Fitting an antibody to the helix and sheet of a UspA domain

The antibody in this study covers a patch of a UspA domain protein from Halalkalicoccus where a helix lies beside a beta sheet. Phenylalanines on the helix join nonpolar side chains from the strands to make a greasy surface, with charged residues around its rim.

The target sequence is: MQILVPIDGSGSSFDALRFGVEFARGFDADLAVVHFAAERTEATDDLFERARGEIRDGGLEADPELIETDVVTESGAARKVGERIVSLARERGYDHVVMGRATSGRLERFVVGSASEAVVEESDLPVTLIP

The starting antibody, an Fv made of heavy-chain and light-chain variable domains, is: VH: QVQLQESGPGLVAPSQSLSITCTVSGFSLTDYFINWVRQPPGKGLEWLGMILRGGFTLYNSALKSRLSISKDNSKSQVFLKMNSLHTDDTARYYCARTIGRKGFYWGQGTTVTVSS VL: DIVLTQSPASLSASVGETVTITCRASGNIKKYLAWYQQKQGKSPQLLVYYANKLADGVPSRFSGSGSGTQYSLKINSLQPDDFGSYYCQHLFFTTTFGGGTKLEIK

Co-folded model of the target and the binder:
Amino acid sequence: MQILVPIDGSGSSFDALRFGVEFARGFDADLAVVHFAAERTEATDDLFERARGEIRDGGLEADPELIETDVVTESGAARKVGERIVSLARERGYDHVVMGRATSGRLERFVVGSASEAVVEESDLPVTLIP
Amino acid sequence: QVQLQESGPGLVAPSQSLSITCTVSGFSLTDYFINWVRQPPGKGLEWLGMILRGGFTLYNSALKSRLSISKDNSKSQVFLKMNSLHTDDTARYYCARTIGRKGFYWGQGTTVTVSS
Amino acid sequence: DIVLTQSPASLSASVGETVTITCRASGNIKKYLAWYQQKQGKSPQLLVYYANKLADGVPSRFSGSGSGTQYSLKINSLQPDDFGSYYCQHLFFTTTFGGGTKLEIK
């Protein structure tokens, strides 16, 4: 069983990460943590350090992965990231997606809430949204 | 030896609230999920909700507005509260420990009758 | 939310017969399905998990099968102790149960 948690640094994405860690441990499931960006930056490294902290505090081991994609720079990026989450889950055989129902508050960053709407609309893929 | 023991009020009047306590032994609530399930007389099993080790809760969507699950790890107790009772809430109530992806390990259950 | 439809709702059979109980899911549940036996007045007991794996101590005359939306529990060579109710369960984040099948021994 593999559970996918997309993160973007928002409070809601980190609430989803904490939930996903708890659930993965309790169900003896694997956790995959991903971030979508055009390139790796210092902000990516900071995000991953925070994510590793949460994963260790929850008593699990997983390394966050950067998924490089230009869709984050395009018009309609939120929906396109949602579509990419679905395609990634199909390619890698993830069984469930846990993600934040993010609120807008990051003008330079991709809004996870819009991505979560796209994932729900597109999918026979099970999704849990954390408020 | 793993045990789960439910303790409830037995008889409750309609419109009141139900409170049931699940006391566990042989394991720690910091290590396992606990579920609540009910079974009306002569009928099937209905999952009510669960509480994760760290306190996150999930509920049956049809009953969510009336349910609350909480716990006290130091007392090895999990609590189910259900508001606005109807006679249709008459059932045997179980707490159960999740066994990874395999299923549940069940308590004995306690019967609650909702009647005037 | 996934809905599980069990059939038949009740079944009568003789000792020594083979019976099959089915569970249909409203969507693909990827074999995250368990089967329970419940005898009157007792708690449910796990028989099968992950669609086809026997729980510890369960006789090999019980077997589970299925994938996607269609699942079955088969009981070979029925014994008097096998009568009772049978439930399928989908266990993944939230949990649902099938409506049950009452097995009566003639």

All structures and outcomes here come from a structural model, so they are plausible predictions that no experiment has checked. Numbering runs sequentially along each chain and follows no antibody scheme. Antibody residues are marked heavy-chain or light-chain, and all others belong to the target.

At the start, the heavy-chain loops lie along the helix from Arg18 to Phe27, while the light-chain loops share the helix and reach strand residues such as Met1, Ile3 and His96. Each trial alters the working design, meaning the best so far, and is compared with it.

The first trial is heavy-chain G100K, in CDR-H3, where the glycine only grazes Gly26 and Phe27. The substitution is predicted to improve binding greatly and enters the working design. The lysine itself makes only light contact, now extending to Asp28, but heavy-chain Arg101 also settles against Asp28 and light-chain Tyr32 reaches Phe27. Extra positive charge near an aspartate may help, as may a shift in how the loop sits.

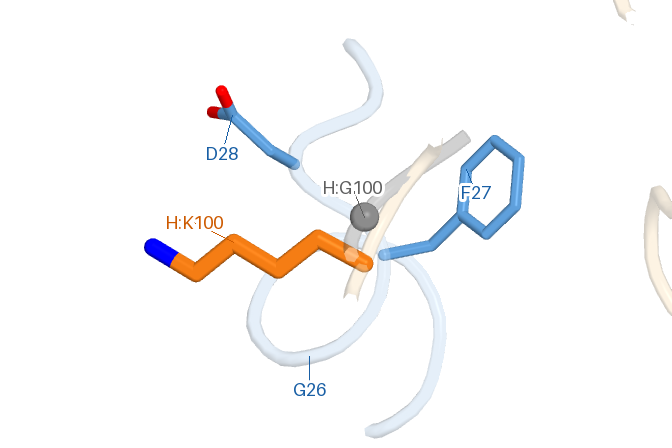
Heavy-chain G100K is shown with the old residue in gray, the new one in orange, and target Gly26, Phe27 and Asp28 in blue. In every panel, a dashed line is a polar contact in that particular model; the text counts only contacts that most of the models share.

Heavy-chain F33R replaces a CDR-H1 ring that rests on Phe23 and Gly26. The calculation strongly disfavors it, and the phenylalanine stays. The model finds no reliable placement for this antibody, so there are no new contacts to read. Burying a charge against a nonpolar stretch of helix is probably costly.

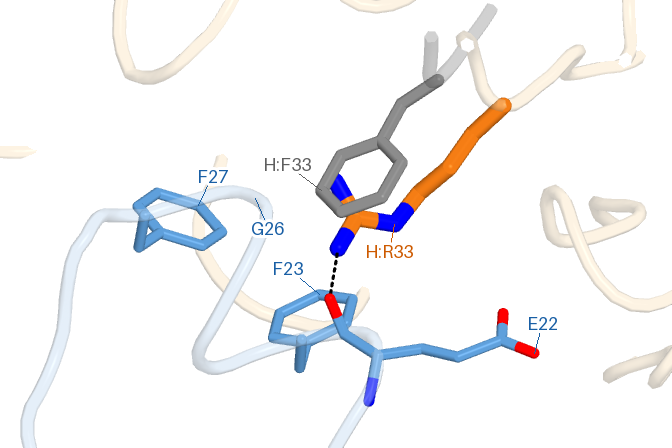
Heavy-chain F33R is shown with target Glu22, Phe23, Gly26 and Phe27.

Heavy-chain K100Y puts an aromatic ring in place of the lysine that brushes Gly26, Phe27 and Asp28. This variant is expected to be a much weaker binder and is dropped. The tyrosine lies against Gly26, while light-chain Tyr32 loses Phe27. Closer packing here apparently cannot replace a flexible, positively charged side chain.

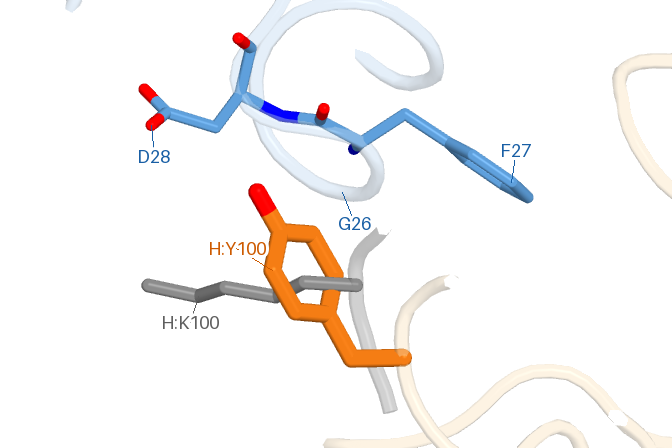
Heavy-chain K100Y appears beside target Gly26, Phe27 and Asp28.

Light-chain L91I reshapes a CDR-L3 side chain that presses on Phe27. It is expected to hurt, so the leucine remains. Isoleucine still meets Phe27, but neighboring light-chain Phe92 loses Ile3, Phe23 and Phe27 and picks up Pro126. Branching closer to the backbone may push that ring out of its seat.

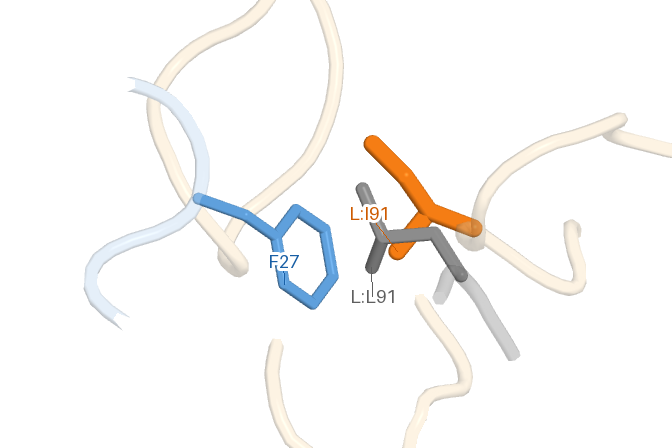
Light-chain L91I is drawn with target Phe27.

The next trial combines heavy-chain R101K + light-chain F93I. The arginine touches Phe27 and holds Asp28 through a salt bridge and a hydrogen bond to its backbone, while the phenylalanine sits among Ile3, Phe19, Phe23, His96 and Val98. Together the substitutions are expected to enhance affinity greatly, and both are carried forward. The lysine preserves the salt bridge, the isoleucine keeps the ring's partners except Val98, and light-chain Ile2 gains Pro126. A smaller side chain may seat more easily against the sheet, though neither substitution can be credited alone.

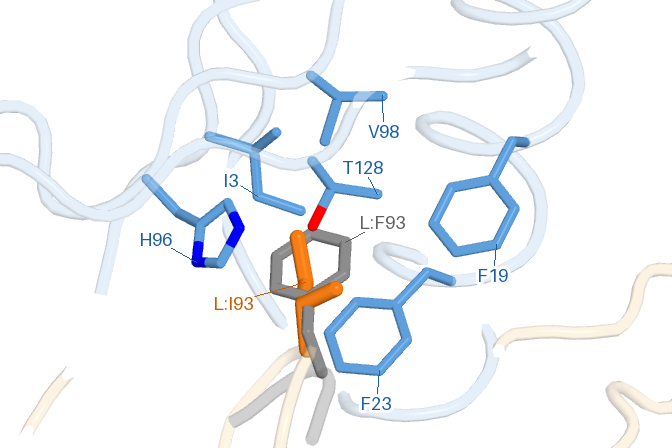
Light-chain F93I is shown among target Ile3, Phe19, Phe23, His96, Val98 and Thr128.

Heavy-chain G54N adds a side chain in CDR-H2, where the glycine's backbone hydrogen bonds to Glu22. The calculation favors it, and it joins the working design. Asparagine retains that bond and also leans on Glu22, while heavy-chain Arg53 forms a salt bridge with the same glutamate. The benefit likely comes from organizing the loop around this acidic residue.

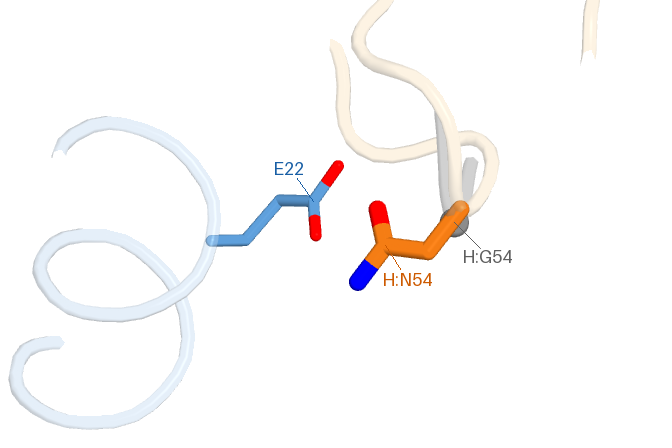
Heavy-chain G54N appears next to target Glu22.

Light-chain F92V + I93F moves an aromatic ring one step along CDR-L3. Light-chain Phe92 spans Met1, Ile3, Phe23, Phe27, Ala29, Asp95 and His96, and light-chain Ile93 touches Ile3, Phe23 and His96. The pair is predicted to impair binding severely and is set aside. Valine reaches only Met1 and His96, and the new phenylalanine adds Phe27. The relocated ring probably fails to fill the space left behind, although the two effects are not separated.

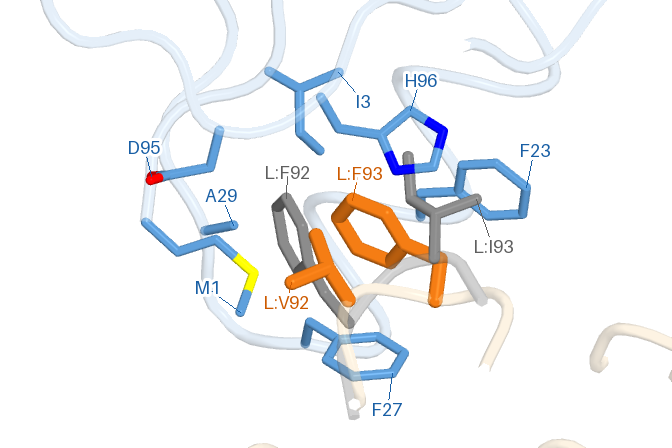
Light-chain F92V + I93F is shown with target residues including Met1, Ile3, Phe23, Phe27 and His96.

Heavy-chain K100G restores the original glycine where the lysine now lies against Gly26 and Phe27, near the similarly charged Arg25. The reversal is expected to reduce affinity, so lysine is retained. Glycine scarcely reaches Phe27, heavy-chain Phe33 loses that residue, and heavy-chain Asn54 loses its hydrogen bond to Glu22. This suggests that the lysine helps position the heavy chain along the helix.

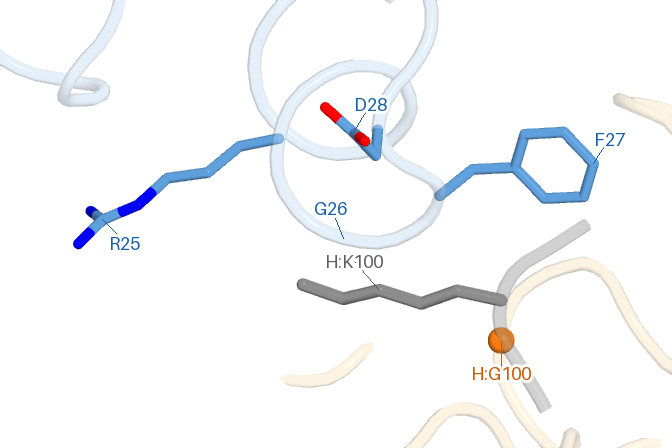
Heavy-chain K100G is drawn with target Arg25, Gly26, Phe27 and Asp28.

Heavy-chain F33L + L58S shrinks both the ring on Phe23, Gly26 and Phe27 and the leucine on Phe19 and Thr128. The result is expected to be a weaker binder and is not kept. The new leucine misses Phe27, the serine misses Thr128, and the CDR-H2 backbone loses hydrogen bonds to Glu22. Reduced nonpolar coverage at either site could be responsible.

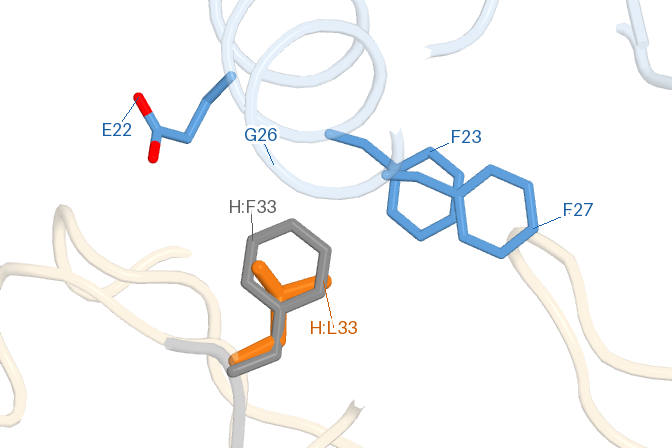
Heavy-chain F33L appears with target Glu22, Phe23, Gly26 and Phe27.

Heavy-chain L58F + light-chain Y32L changes that same leucine on Phe19 and Thr128, along with a CDR-L1 tyrosine on Met1. The calculation disfavors the combination, leaving the working design unchanged. Both new side chains keep those partners and light-chain Leu32 adds Phe27, while heavy-chain Phe56 loses Glu22. These contacts do not clearly explain the result.

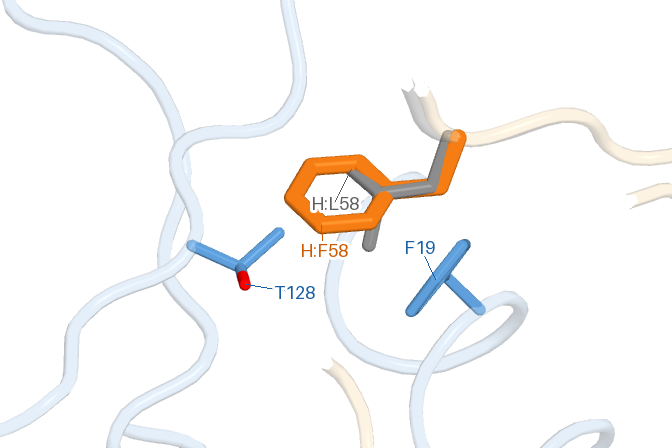
Heavy-chain L58F is shown beside target Phe19 and Thr128.

Light-chain I93V trims a carbon from the side chain touching Ile3, Phe23 and His96. Binding is predicted to stay about the same, and the working design keeps isoleucine. Valine reaches the same residues, so either compact, branched side chain seems adequate.

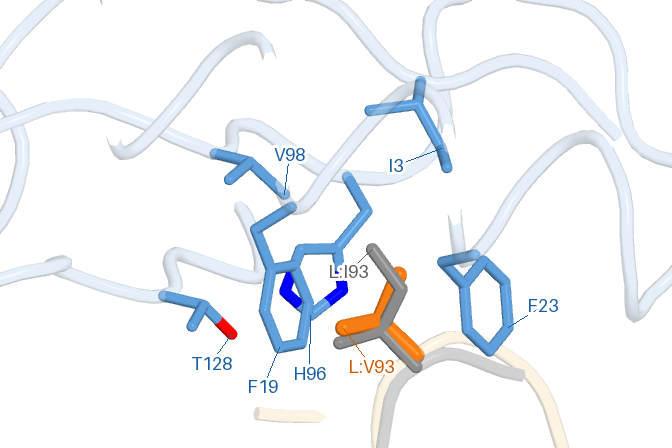
Light-chain I93V is drawn among target Ile3, Phe19, Phe23, His96, Val98 and Thr128.

Light-chain Y32F removes the hydroxyl from the ring resting on Met1. The calculation has no real preference, and tyrosine stays. Phenylalanine also rests on Met1, which suggests that the hydroxyl contributes little.

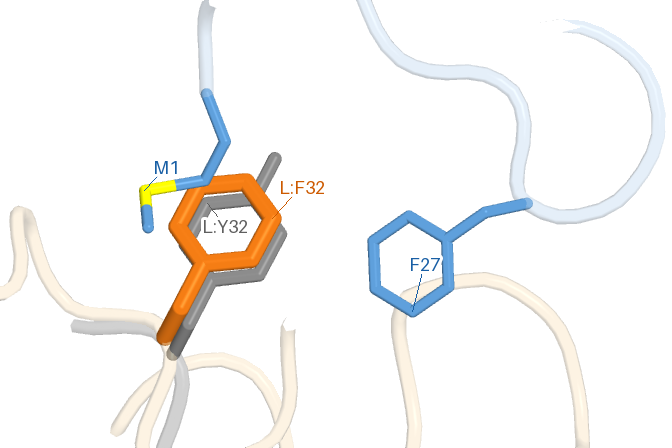
Light-chain Y32F appears with target Met1 and Phe27.

Heavy-chain F56L replaces a CDR-H2 ring lying across Arg18, Phe19 and Glu22. It is expected to leave affinity essentially unchanged and is not adopted. Leucine touches only Phe19, so this nonpolar contact may be the useful part of what the ring does.

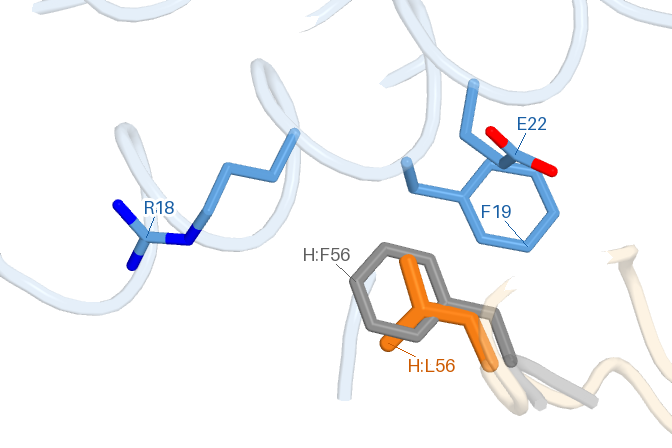
Heavy-chain F56L is shown against target Arg18, Phe19 and Glu22.

Light-chain L91A cuts the leucine on Phe27 down to a methyl group. This is expected to hurt badly, and the leucine is kept. Alanine makes no lasting contact with the target, and heavy-chain Arg53 and heavy-chain Asn54 lose their backbone hydrogen bonds to Glu22. A gap beside Phe27 probably unsettles the wider interface, despite a new salt bridge from heavy-chain Lys100 to Asp28.

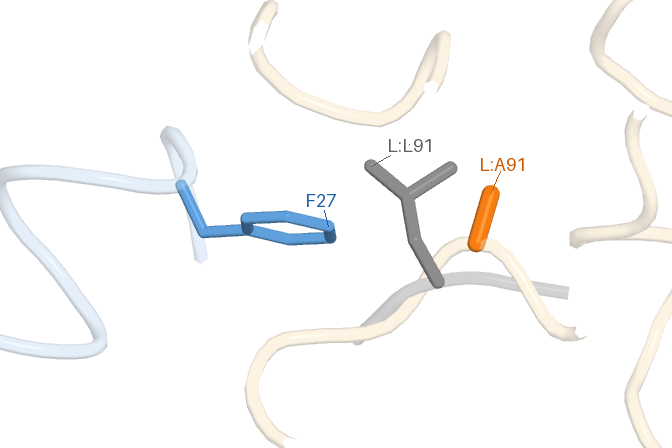
Light-chain L91A is drawn next to target Phe27.

Light-chain F92W enlarges the ring nestled among Met1, Ile3, Phe23, Phe27, Ala29, Asp95 and His96. The substitution is predicted to impair binding and is discarded. Tryptophan keeps all of these but Asp95 and even hydrogen bonds to His96, yet heavy-chain Arg53 loses Gly26 and heavy-chain Phe56 loses Glu22. The bulkier ring may gain its local bond at the expense of the heavy chain's fit.

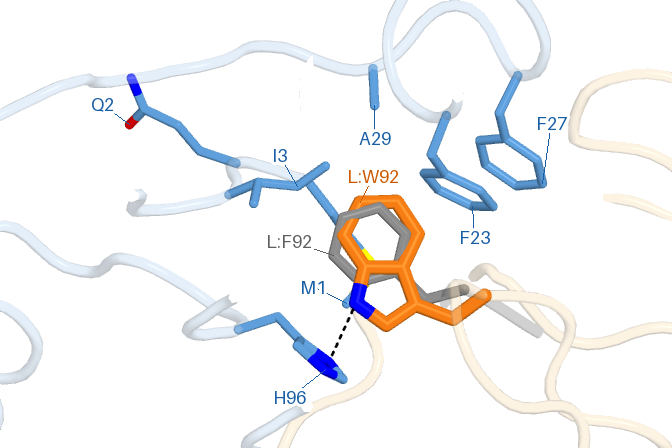
Light-chain F92W appears with target residues including Met1, Ile3, Phe23, Phe27 and His96.

Heavy-chain L58V + light-chain I93F shortens the leucine on Phe19 and Thr128 and enlarges the isoleucine on Ile3, Phe23 and His96. This variant is expected to be a far weaker binder, and neither substitution is kept. Valine holds only Phe19, while the phenylalanine gives up Ile3 and spreads to Phe19, Val98 and Thr128. Heavy-chain contacts with Glu22, Gly26 and Phe27 are lost. The ring may wedge the antibody away from the helix, but the valine could also be responsible.

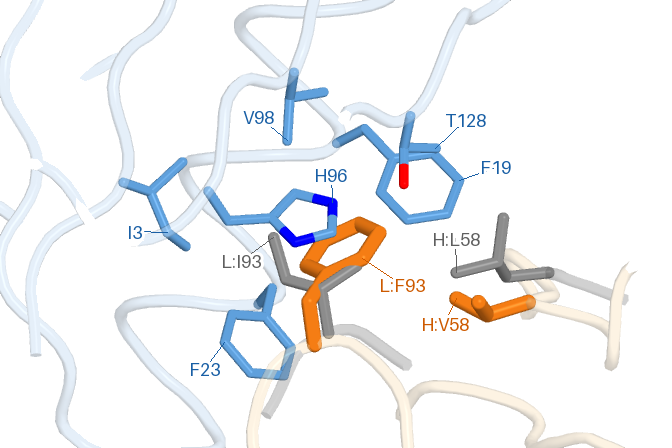
Heavy-chain L58V + light-chain I93F is shown with target Ile3, Phe19, Phe23, His96, Val98 and Thr128.

The best design overall carries heavy-chain G54N + G100K + R101K and light-chain F93I. It is expected to be a much stronger binder than the starting antibody, and its interface is modelled with confidence.

Its sequence is: VH: QVQLQESGPGLVAPSQSLSITCTVSGFSLTDYFINWVRQPPGKGLEWLGMILRNGFTLYNSALKSRLSISKDNSKSQVFLKMNSLHTDDTARYYCARTIKKKGFYWGQGTTVTVSS VL: DIVLTQSPASLSASVGETVTITCRASGNIKKYLAWYQQKQGKSPQLLVYYANKLADGVPSRFSGSGSGTQYSLKINSLQPDDFGSYYCQHLFITTTFGGGTKLEIK

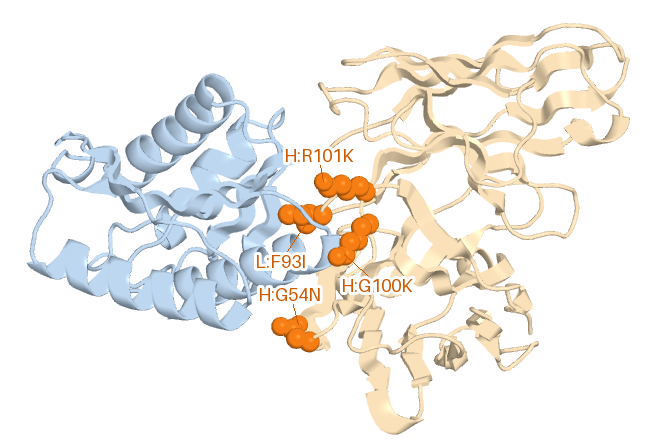
The whole final complex is shown with the target in pale blue, the antibody in pale orange, and the side chains that differ from the start as orange spheres.

On this target, the predictions favor a closely fitted nonpolar cover over Phe23, Phe27 and the adjoining strands. That means phenylalanine at heavy-chain 33, leucine at light-chain 91 and phenylalanine at light-chain 92. Compact isoleucine or valine suits light-chain 93, although every comparison with phenylalanine there includes a second substitution. Over Phe19, the favored designs keep leucine at heavy-chain 58, again on evidence from paired changes. The edges are more tolerant, accepting phenylalanine or leucine at heavy-chain 56 and tyrosine or phenylalanine at light-chain 32.

Around the rim, the predictions favor polar and positive partners for the target's acidic residues: asparagine at heavy-chain 54 beside heavy-chain Arg53 for Glu22, and lysines at heavy-chain 100 and 101 near Asp28. Light-chain Lys30 also pairs with Asp95 in the model, though no trial tests it. The changes to avoid are arginine at heavy-chain 33, glycine or tyrosine at heavy-chain 100, a shorter or differently branched side chain at light-chain 91, and a larger ring at light-chain 92. An added local contact is not expected to be enough when the rest of the antibody loses its fit along the helix.